A phenylalanine in a loop of the target sits between two stretches that the binder touches: the rest of that loop, and a β-strand offering backbone hydrogen bonds. The target is a ribosomal-protein-alanine N-acetyltransferase from Bacteroidota, and the binder is a 114-residue nanobody. Nothing here is measured experimentally; all structures and binding effects are computational predictions.

Target: MNLPPYDKFPEIDSETIILREIQDDDIKDVVEISFYDAMPALTVENAKEMQDRINLDYQNGSSIHWGIANKQTNQIMGTLGYYRGFDHGIGELGCVLKSEFYGKGFMTTAMKLAAEFGINYMVLQK

Starting nanobody: QVQLQESGGGLVQAGGSLRLSCAASGSTSGIESMGWYRQAPGKQREFVAISHRGELYYAGSVKGRFTISRDNAKNTVYLQMNSLEPEDTAVYYCNVVRRYFMYWGQGTQVTVSA

A model of the two together, with the target as the first chain:
Amino acid sequence: MNLPPYDKFPEIDSETIILREIQDDDIKDVVEISFYDAMPALTVENAKEMQDRINLDYQNGSSIHWGIANKQTNQIMGTLGYYRGFDHGIGELGCVLKSEFYGKGFMTTAMKLAAEFGINYMVLQK
Amino acid sequence: QVQLQESGGGLVQAGGSLRLSCAASGSTSGIESMGWYRQAPGKQREFVAISHRGELYYAGSVKGRFTISRDNAKNTVYLQMNSLEPEDTAVYYCNVVRRYFMYWGQGTQVTVSA
Repeated sequence: MNLPPYDKFPEIDSETIILREIQDDDIKDVVEISFYDAMPALTVENAKEMQDRINLDYQNGSSIHWGIANKQTNQIMGTLGYYRGFDHGIGELGCVLKSEFYGKGFMTTAMKLAAEFGINYMVLQK
Repeated sequence: QVQLQESGGGLVQAGGSLRLSCAASGSTSGIESMGWYRQAPGKQREFVAISHRGELYYAGSVKGRFTISRDNAKNTVYLQMNSLEPEDTAVYYCNVVRRYFMYWGQGTQVTVSA
């Protein structure tokens, strides 16, 4: 398996979206979709703390999380990632969109891209 | 997939009360957090109250006036809103976290008139 962290954070794109690293400038725009250990963010500060924990998990090789961004505007529409390590070659995907982006195929596209990355690059069993 | 259905919103005079309900249906096993956020016109969505694994959290502005409760057998969360103020006027959104997914309801309007 080829597990996180990587030398460069892997960006993945399609026609309509790009899966990219969540930046500090994004935090205020992702509060409503930020959660950690099934607890949603209560404040902007809390969302930042959650992102810091997620970044640490990435550096420890136990997760990788992307922002789901509009390819043209770079606006974050959601987040997606592998959350609970990769024991036995198994990755578990999670995904959330801002409610204004529901029903447009973005979640399906994002999950397909991340699953392909997991199988082809990370060499997950499933 | 989890589907969320909010109810209980409406128009009320200042000092009044409302009770919001949100029922989760579909793939509901593993729901760990249920709660409420709100968004007033021209403002960002803000946390109101959350039940996470039996722990209750309230925004400072609603503490003592609002009470969150949860019926786990029905996968339903309630928000009892007492002593309502015009500043409580907002669309109230149900929020559910199940494992690695987060779901939002469509929202229910609460309007508190002076």

Numbering is sequential along each chain, with no antibody scheme. The phenylalanine is target F35. The binder's CDR1 and CDR2 meet the target loop from D37 to P40, while CDR3 reaches F35 and the strand around C95. Mutations always refer to the binder, and each round modifies the working design, the best so far.

## Round 1

Incorporating R53W, N95H, Y100H and F101V is predicted to reduce affinity sharply. No reliable complex emerges, so we can only reason from the old contacts. Tryptophan cannot keep binder R53's salt bridge to target D37, and valine offers less surface than phenylalanine to target G94, C95 and M111.

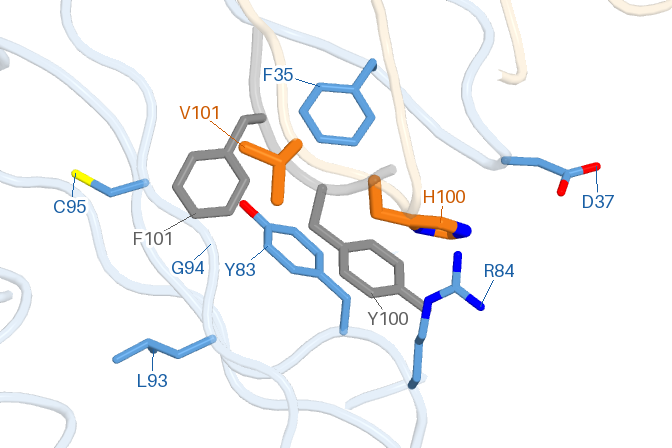
Y100H and F101V near target Y83, R84 and C95, with old side chains gray, new ones orange and target residues blue. Throughout, dashed lines are the polar contacts of just the one model drawn; some don't hold up in repeat predictions, and the text doesn't count them.

## Round 2

Were the binder to take on H52L, R53K, V97W and F101K, the predicted result would be a large loss of binding. The model finds no convincing placement. Plausibly, tryptophan crowds the space valine fills against target F35, A38 and P40, while lysine brings charge to the nonpolar contact with target M111.

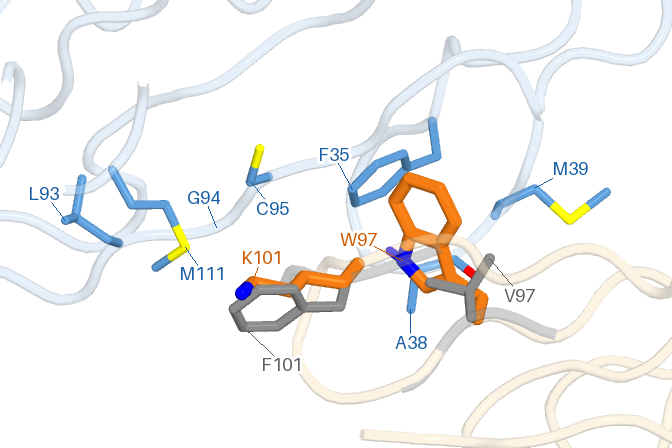
V97W and F101K overlaid on the earlier pose, near target F35, A38 and M111.

## Round 3

Versus the working design, the variant with Y57V, Y100F and F101V is predicted to bind far worse. Its position on the target is uncertain. Binder Y100 hydrogen-bonds to target R84 and E92, which a phenylalanine side chain cannot do, and both valines shrink packing residues. Any of these could matter.

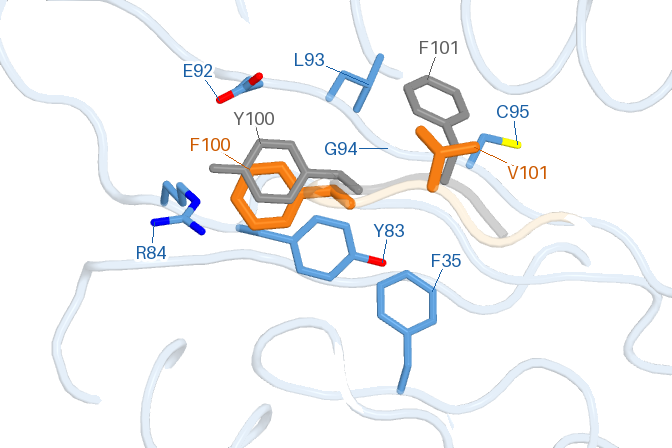
Y100F and F101V near target R84, E92 and G94.

## Round 4

The binder is altered by H52Y and Y100N. Its modelled grip is thereby tightened greatly, and this becomes the working design.

In CDR2, Y52 keeps histidine's hydrogen bond to the target D37 backbone and its packing on M39, and adds packing on A38. In CDR3, N100 retains the hydrogen bonds to target R84 and E92 and the backbone pairing with C95, while trading packing on R84 for G94. A small amide can evidently supply these bonds without a ring, though we cannot divide the credit between the mutations.

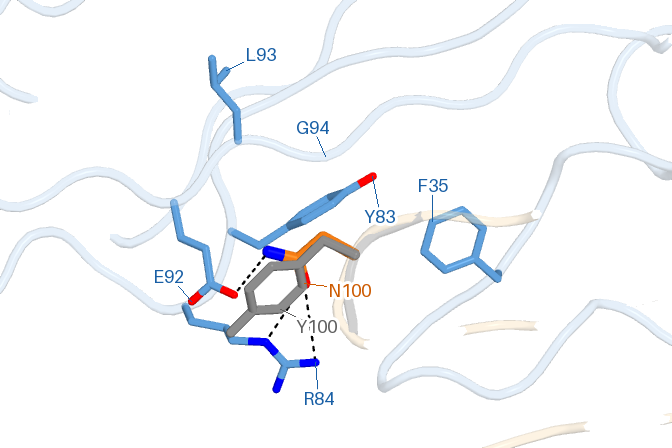
Y100N among target Y83, R84, E92 and G94.

## Round 5

My read on S29F, Y52H and N100Y: probably a loss in predicted affinity. Binder position 29 makes no lasting contact before or after. The other two mutations restore the starting residues, giving up packing on target A38 and G94 and regaining it on R84. This supports keeping Y52 and N100 as a pair.

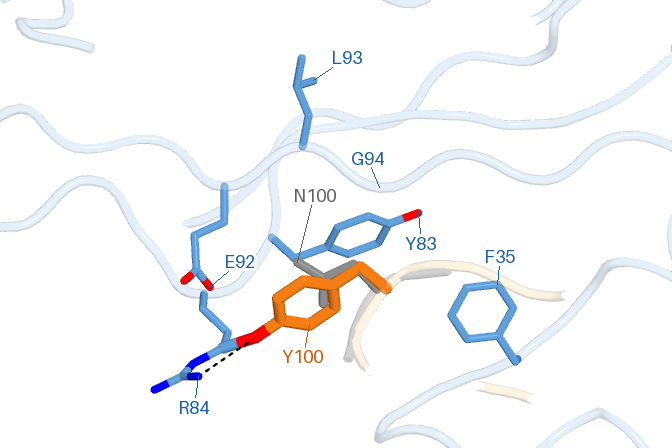
N100Y among target Y83, R84, E92 and G94.

## Round 6

The binder bearing Y52N, R53H and N100S is expected to stick much less well than the working design. No dependable pose is found. Histidine, mostly neutral, is a poor substitute in the salt bridge to target D37, and serine may be too short to bond both R84 and E92.

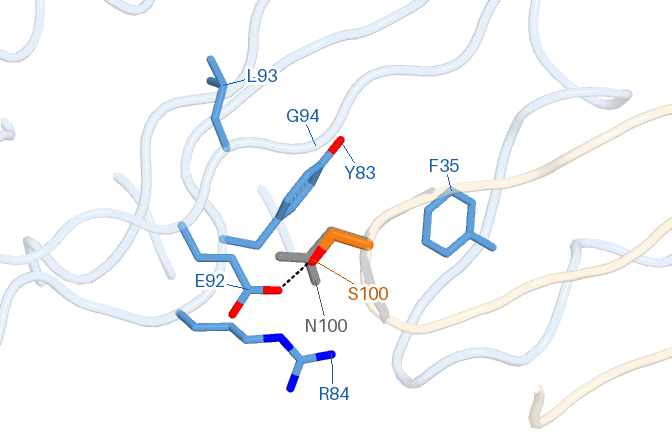
N100S near target Y83, R84 and E92.

## Round 7

Incorporating Y52H, Y57D, V97I and F101T is predicted to lower affinity greatly. The complex is unresolved, but notice that three aromatic residues give way to smaller, polar ones. That probably weakens packing on target M39 in the loop and M111 in a helix.

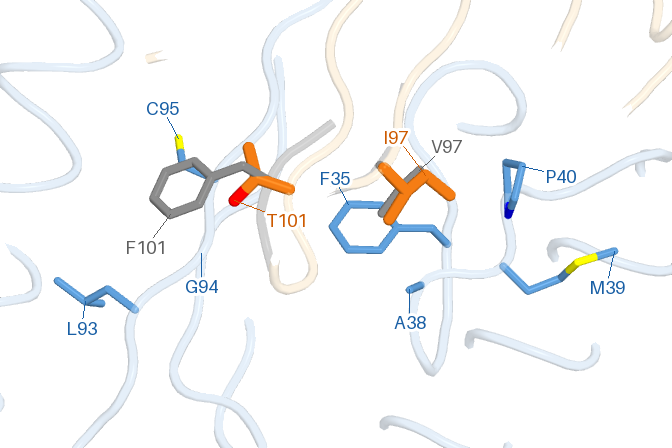
F101T and V97I overlaid on the earlier pose, near target F35, P40 and G94.

## Round 8

Were the binder to take on Y52K, R99H and N100Q, we would expect a severe loss of binding. The variant has no trustworthy pose. Binder R99 forms a salt bridge with target E92 that histidine is unlikely to keep, and glutamine's extra carbon may misplace the amide beside it.

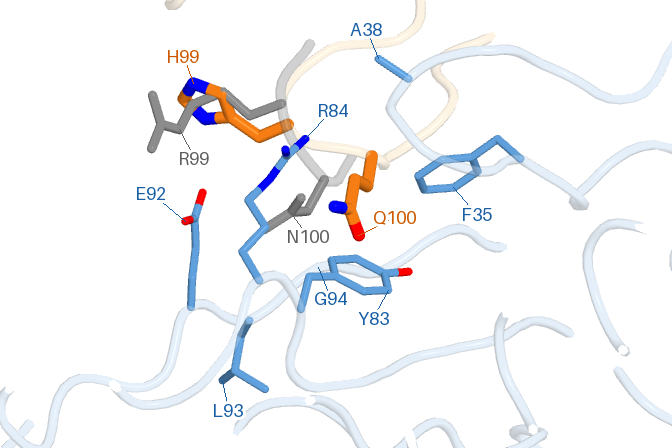
N100Q and R99H overlaid on the earlier pose, near target Y83, R84 and E92.

## Round 9

Against the working design, Y52V, N95R, F101L and Y103V together give far weaker predicted binding. The model cannot settle on a complex. Binder N95 and Y103 only graze the target, so the more obvious suspects are the rings lost at 52 and 101, along with tyrosine's hydrogen bond to target D37.

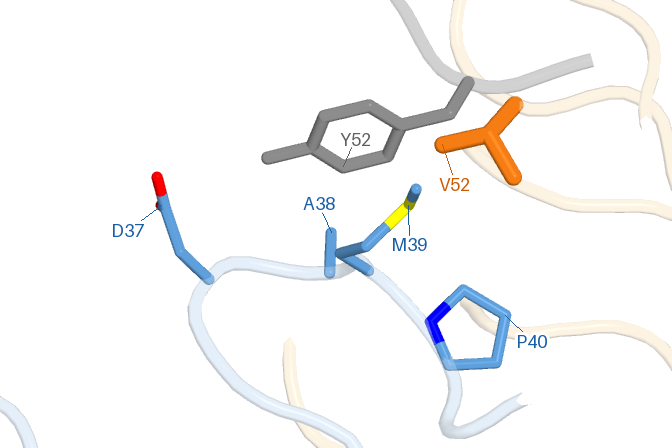
Y52V beside target D37, A38, M39 and P40.

## Round 10

The binder is altered by E32D, Y57H and F101W. Its predicted grip tightens, and all three are carried forward.

Binder D32 still packs on target A38, and H57 on target M39. W101 keeps the contacts with target G94, C95 and M111, and now also packs on L93 and hydrogen-bonds to its backbone. An indole suits a strand edge because it combines a broad face with an NH donor. This is a likely contributor, though not tested alone. Elsewhere, binder R45 gains a salt bridge to target E32 and a hydrogen bond to S99, and binder W104 packs on target Y102.

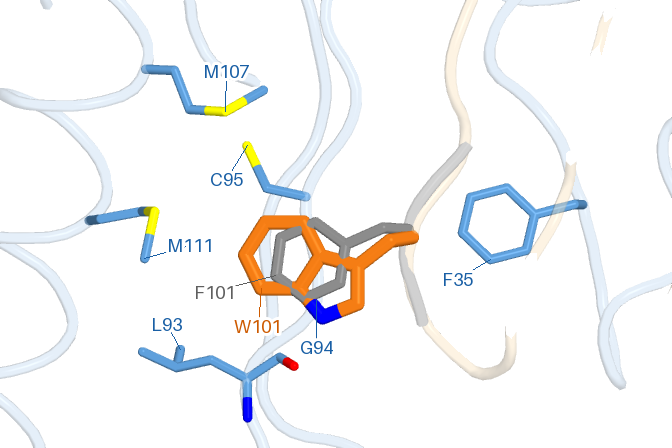
F101W near target L93, G94, C95 and M111.

## Round 11

My read on I50T, G54D and V97I: probably no real difference in predicted affinity, so the working design stays. Binder T50 keeps target P40 but releases M39 and L42, I97 touches the same residues as valine, and D54 has no persistent partner. Elsewhere, gains and losses may cancel: binder Y52 adds a hydrogen bond to target D37, for example, while binder R45 loses its salt bridge.

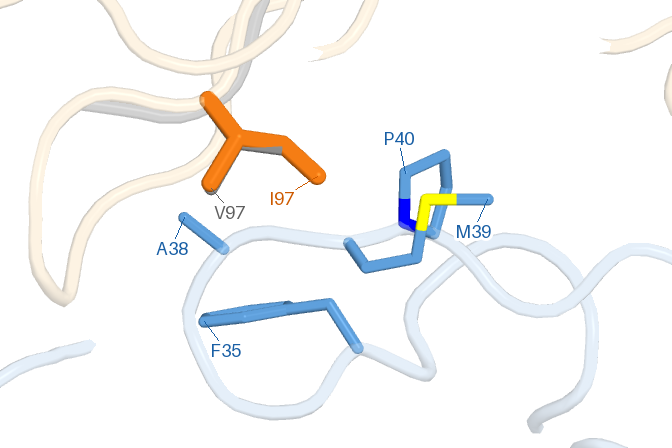
V97I against target F35, A38 and P40.

## Round 12

The binder bearing D32G, I50F, R99Q and N100R is predicted to stick far worse than the working design. No credible arrangement appears. Glutamine removes the charge paired with target E92, and arginine at 100 could be repelled by target R84.

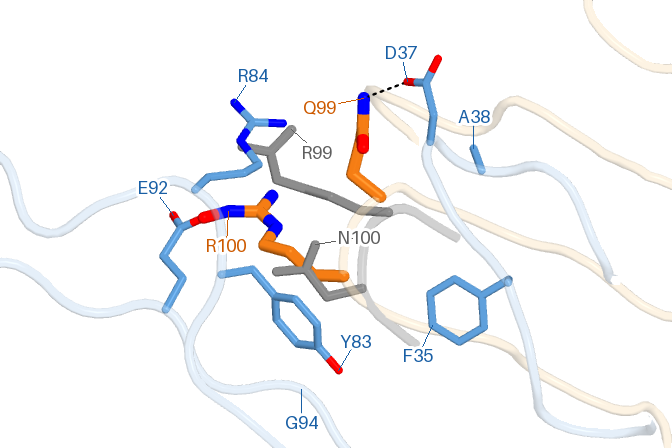
N100R and R99Q near target Y83, R84 and E92.

## Round 13

Incorporating Y52H, V97I, N100F and W101T should, by the model, cut affinity steeply. The pose is unreliable. Phenylalanine cannot hydrogen-bond to target R84 or E92, and threonine is probably too small to span L93 and M111 as tryptophan does.

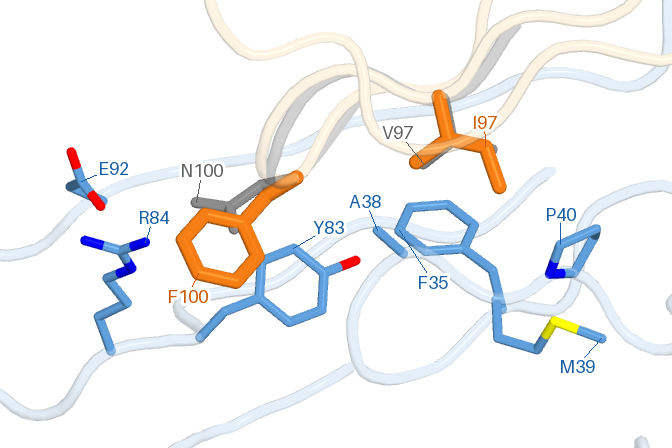
N100F and V97I near target F35, P40, R84 and E92.

## Round 14

Were the binder to take on Y52L and V97I, the computed result would be weaker binding. Leucine still packs on target A38 and M39 but loses the hydrogen bond to the D37 backbone, suggesting that packing alone is insufficient here. Binder I97 keeps valine's partners, although binder M102 loses target P40, I50 loses target L42, and R45 loses its salt bridge.

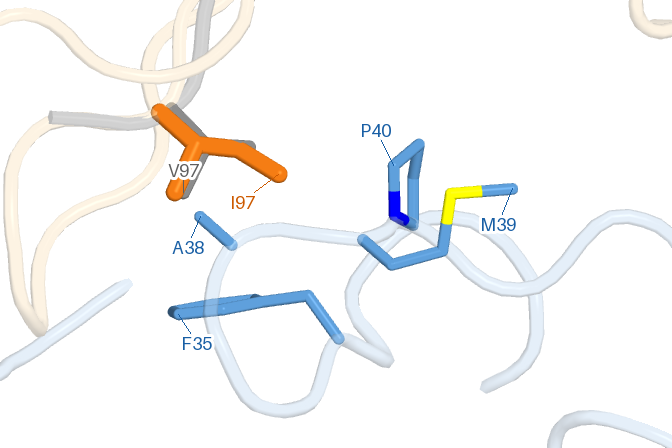
V97I beside target F35, A38, M39 and P40.

## Round 15

Compared with the working design, the variant with I50D, R53K and N95H binds far worse in the prediction. It is not placed with any certainty. Aspartate puts a charge where isoleucine meets target M39, P40 and L42, which is probably costly. Lysine preserves arginine's charge but has less hydrogen-bonding reach toward target D37.

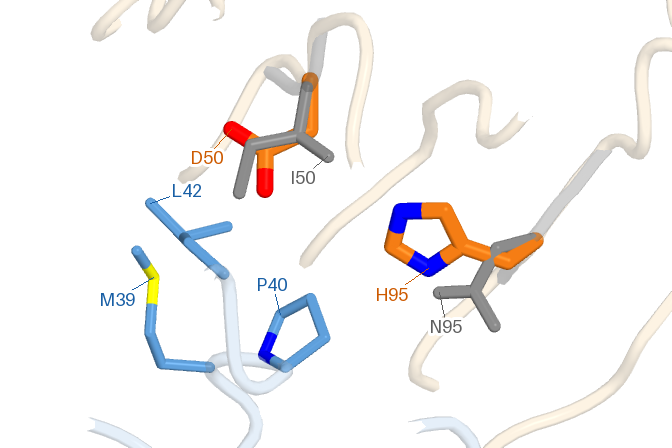
I50D and N95H overlaid on the earlier pose, near target M39, P40 and L42.

## Round 16

The binder is altered by I50G, V97W and W101Y. Its modelled grip loosens drastically, leaving no well-defined complex. Glycine removes the side chain facing target P40, and tryptophan may again overfill position 97. With those alongside it, we cannot judge tyrosine at 101.

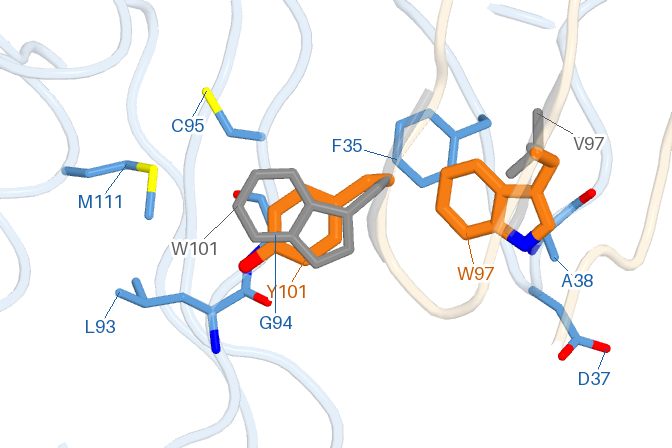
W101Y and V97W overlaid on the earlier pose, near target F35, L93 and M111.

## Round 17

My read on G54D and V97I: probably a drop in predicted affinity. Binder D54 has no stable contact and I97 keeps the same partners; only binder M102's packing on target P40 disappears, which explains little. Round 11 has these mutations plus I50T and breaks even, so threonine appears helpful in this background.

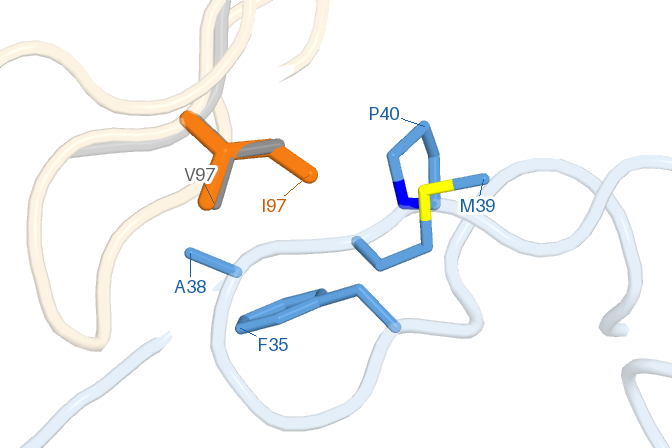
V97I facing target F35, A38 and P40.

## Round 18

The binder bearing T28V, S33A, I50T and V97I is predicted to stick better than the working design, and replaces it.

In CDR1, V28 makes no lasting contact, and A33, like serine, just brushes target A38 and P40. Binder T50 packs only on target P40, and I97 on F35, A38 and P40. In the framework, W104 switches its hydrogen bond from the target E32 backbone to that of L97, and Y37 trades its bond to target A41 for packing on E32. The contacts do not clearly explain the gain. Relative to round 11, it comes from adding the CDR1 mutations, omitting G54D, or both.

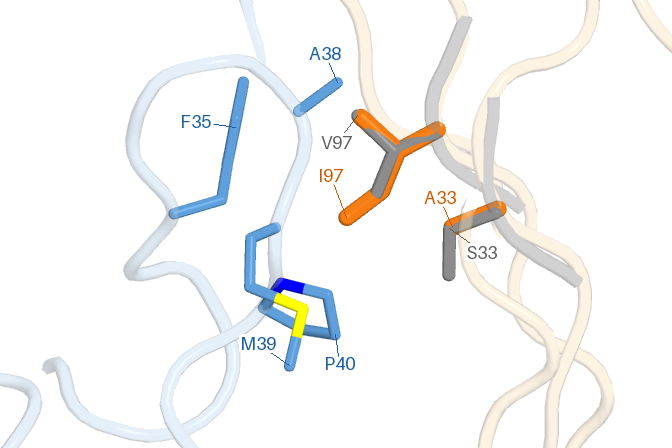
V97I and S33A near target F35, A38 and P40.

## Round 19

Incorporating Y52F, I97L and M102R is predicted to reduce affinity heavily. No secure pose remains. Phenylalanine lacks the hydroxyl for bonding to target D37, and arginine brings charge to where binder M102 packs on the hydrophobic target residues I33, F35 and V96.

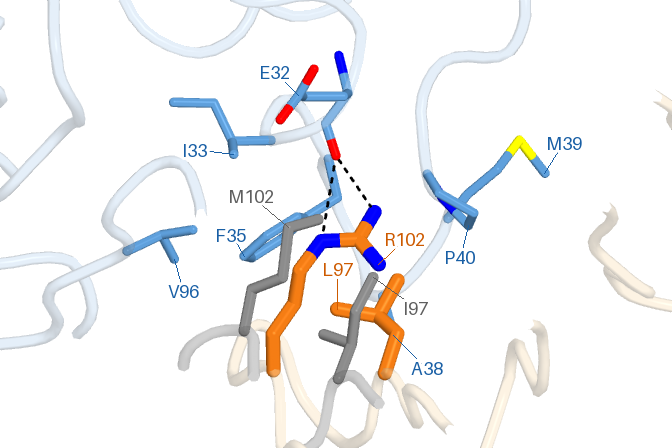
M102R and I97L near target I33, F35, P40 and V96.

## What the target asks of a binder

The best design is that of round 18. It combines T28V, E32D, S33A, I50T, H52Y, Y57H, V97I, Y100N and F101W, with a confidently modelled interface and far better predicted binding than the start.

Final nanobody: QVQLQESGGGLVQAGGSLRLSCAASGSVSGIDAMGWYRQAPGKQREFVATSYRGELHYAGSVKGRFTISRDNAKNTVYLQMNSLEPEDTAVYYCNVIRRNWMYWGQGTQVTVSA

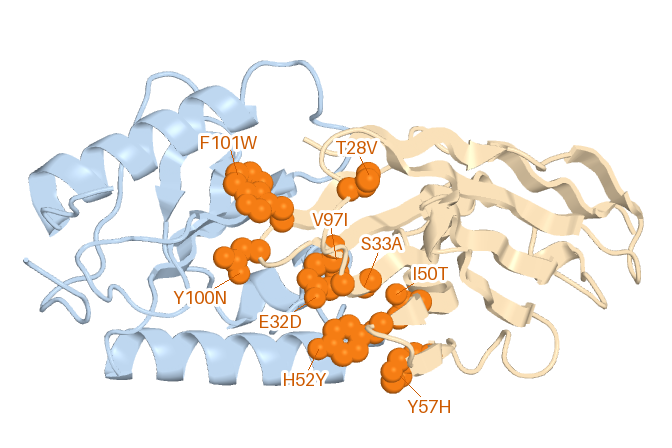
The whole final complex, with the target pale blue, the binder pale orange and side chains that differ from the start as orange spheres.

Along the target strand, the predictions favor binder R99 to pair with E92, a compact amide at 100 to bond R84 and E92, and tryptophan at 101 to cover G94 and M111 while bonding the L93 backbone. Around target F35, they favor moderate hydrophobic side chains: valine or isoleucine at 97 and methionine at 102. On the target loop from D37 to P40, they favor tyrosine at 52 for packing plus a hydrogen bond, arginine at 53 for the salt bridge, and threonine or isoleucine at 50. Framework R45 and W104 extend the interface to target E32, S99 and Y102.

The predictions discourage charge at 50, 101 or 102, tryptophan at 97, small residues at 101, and side chains at 52 or 100 that cannot hydrogen-bond. Because every round combines mutations, these preferences are inferences from groups of changes.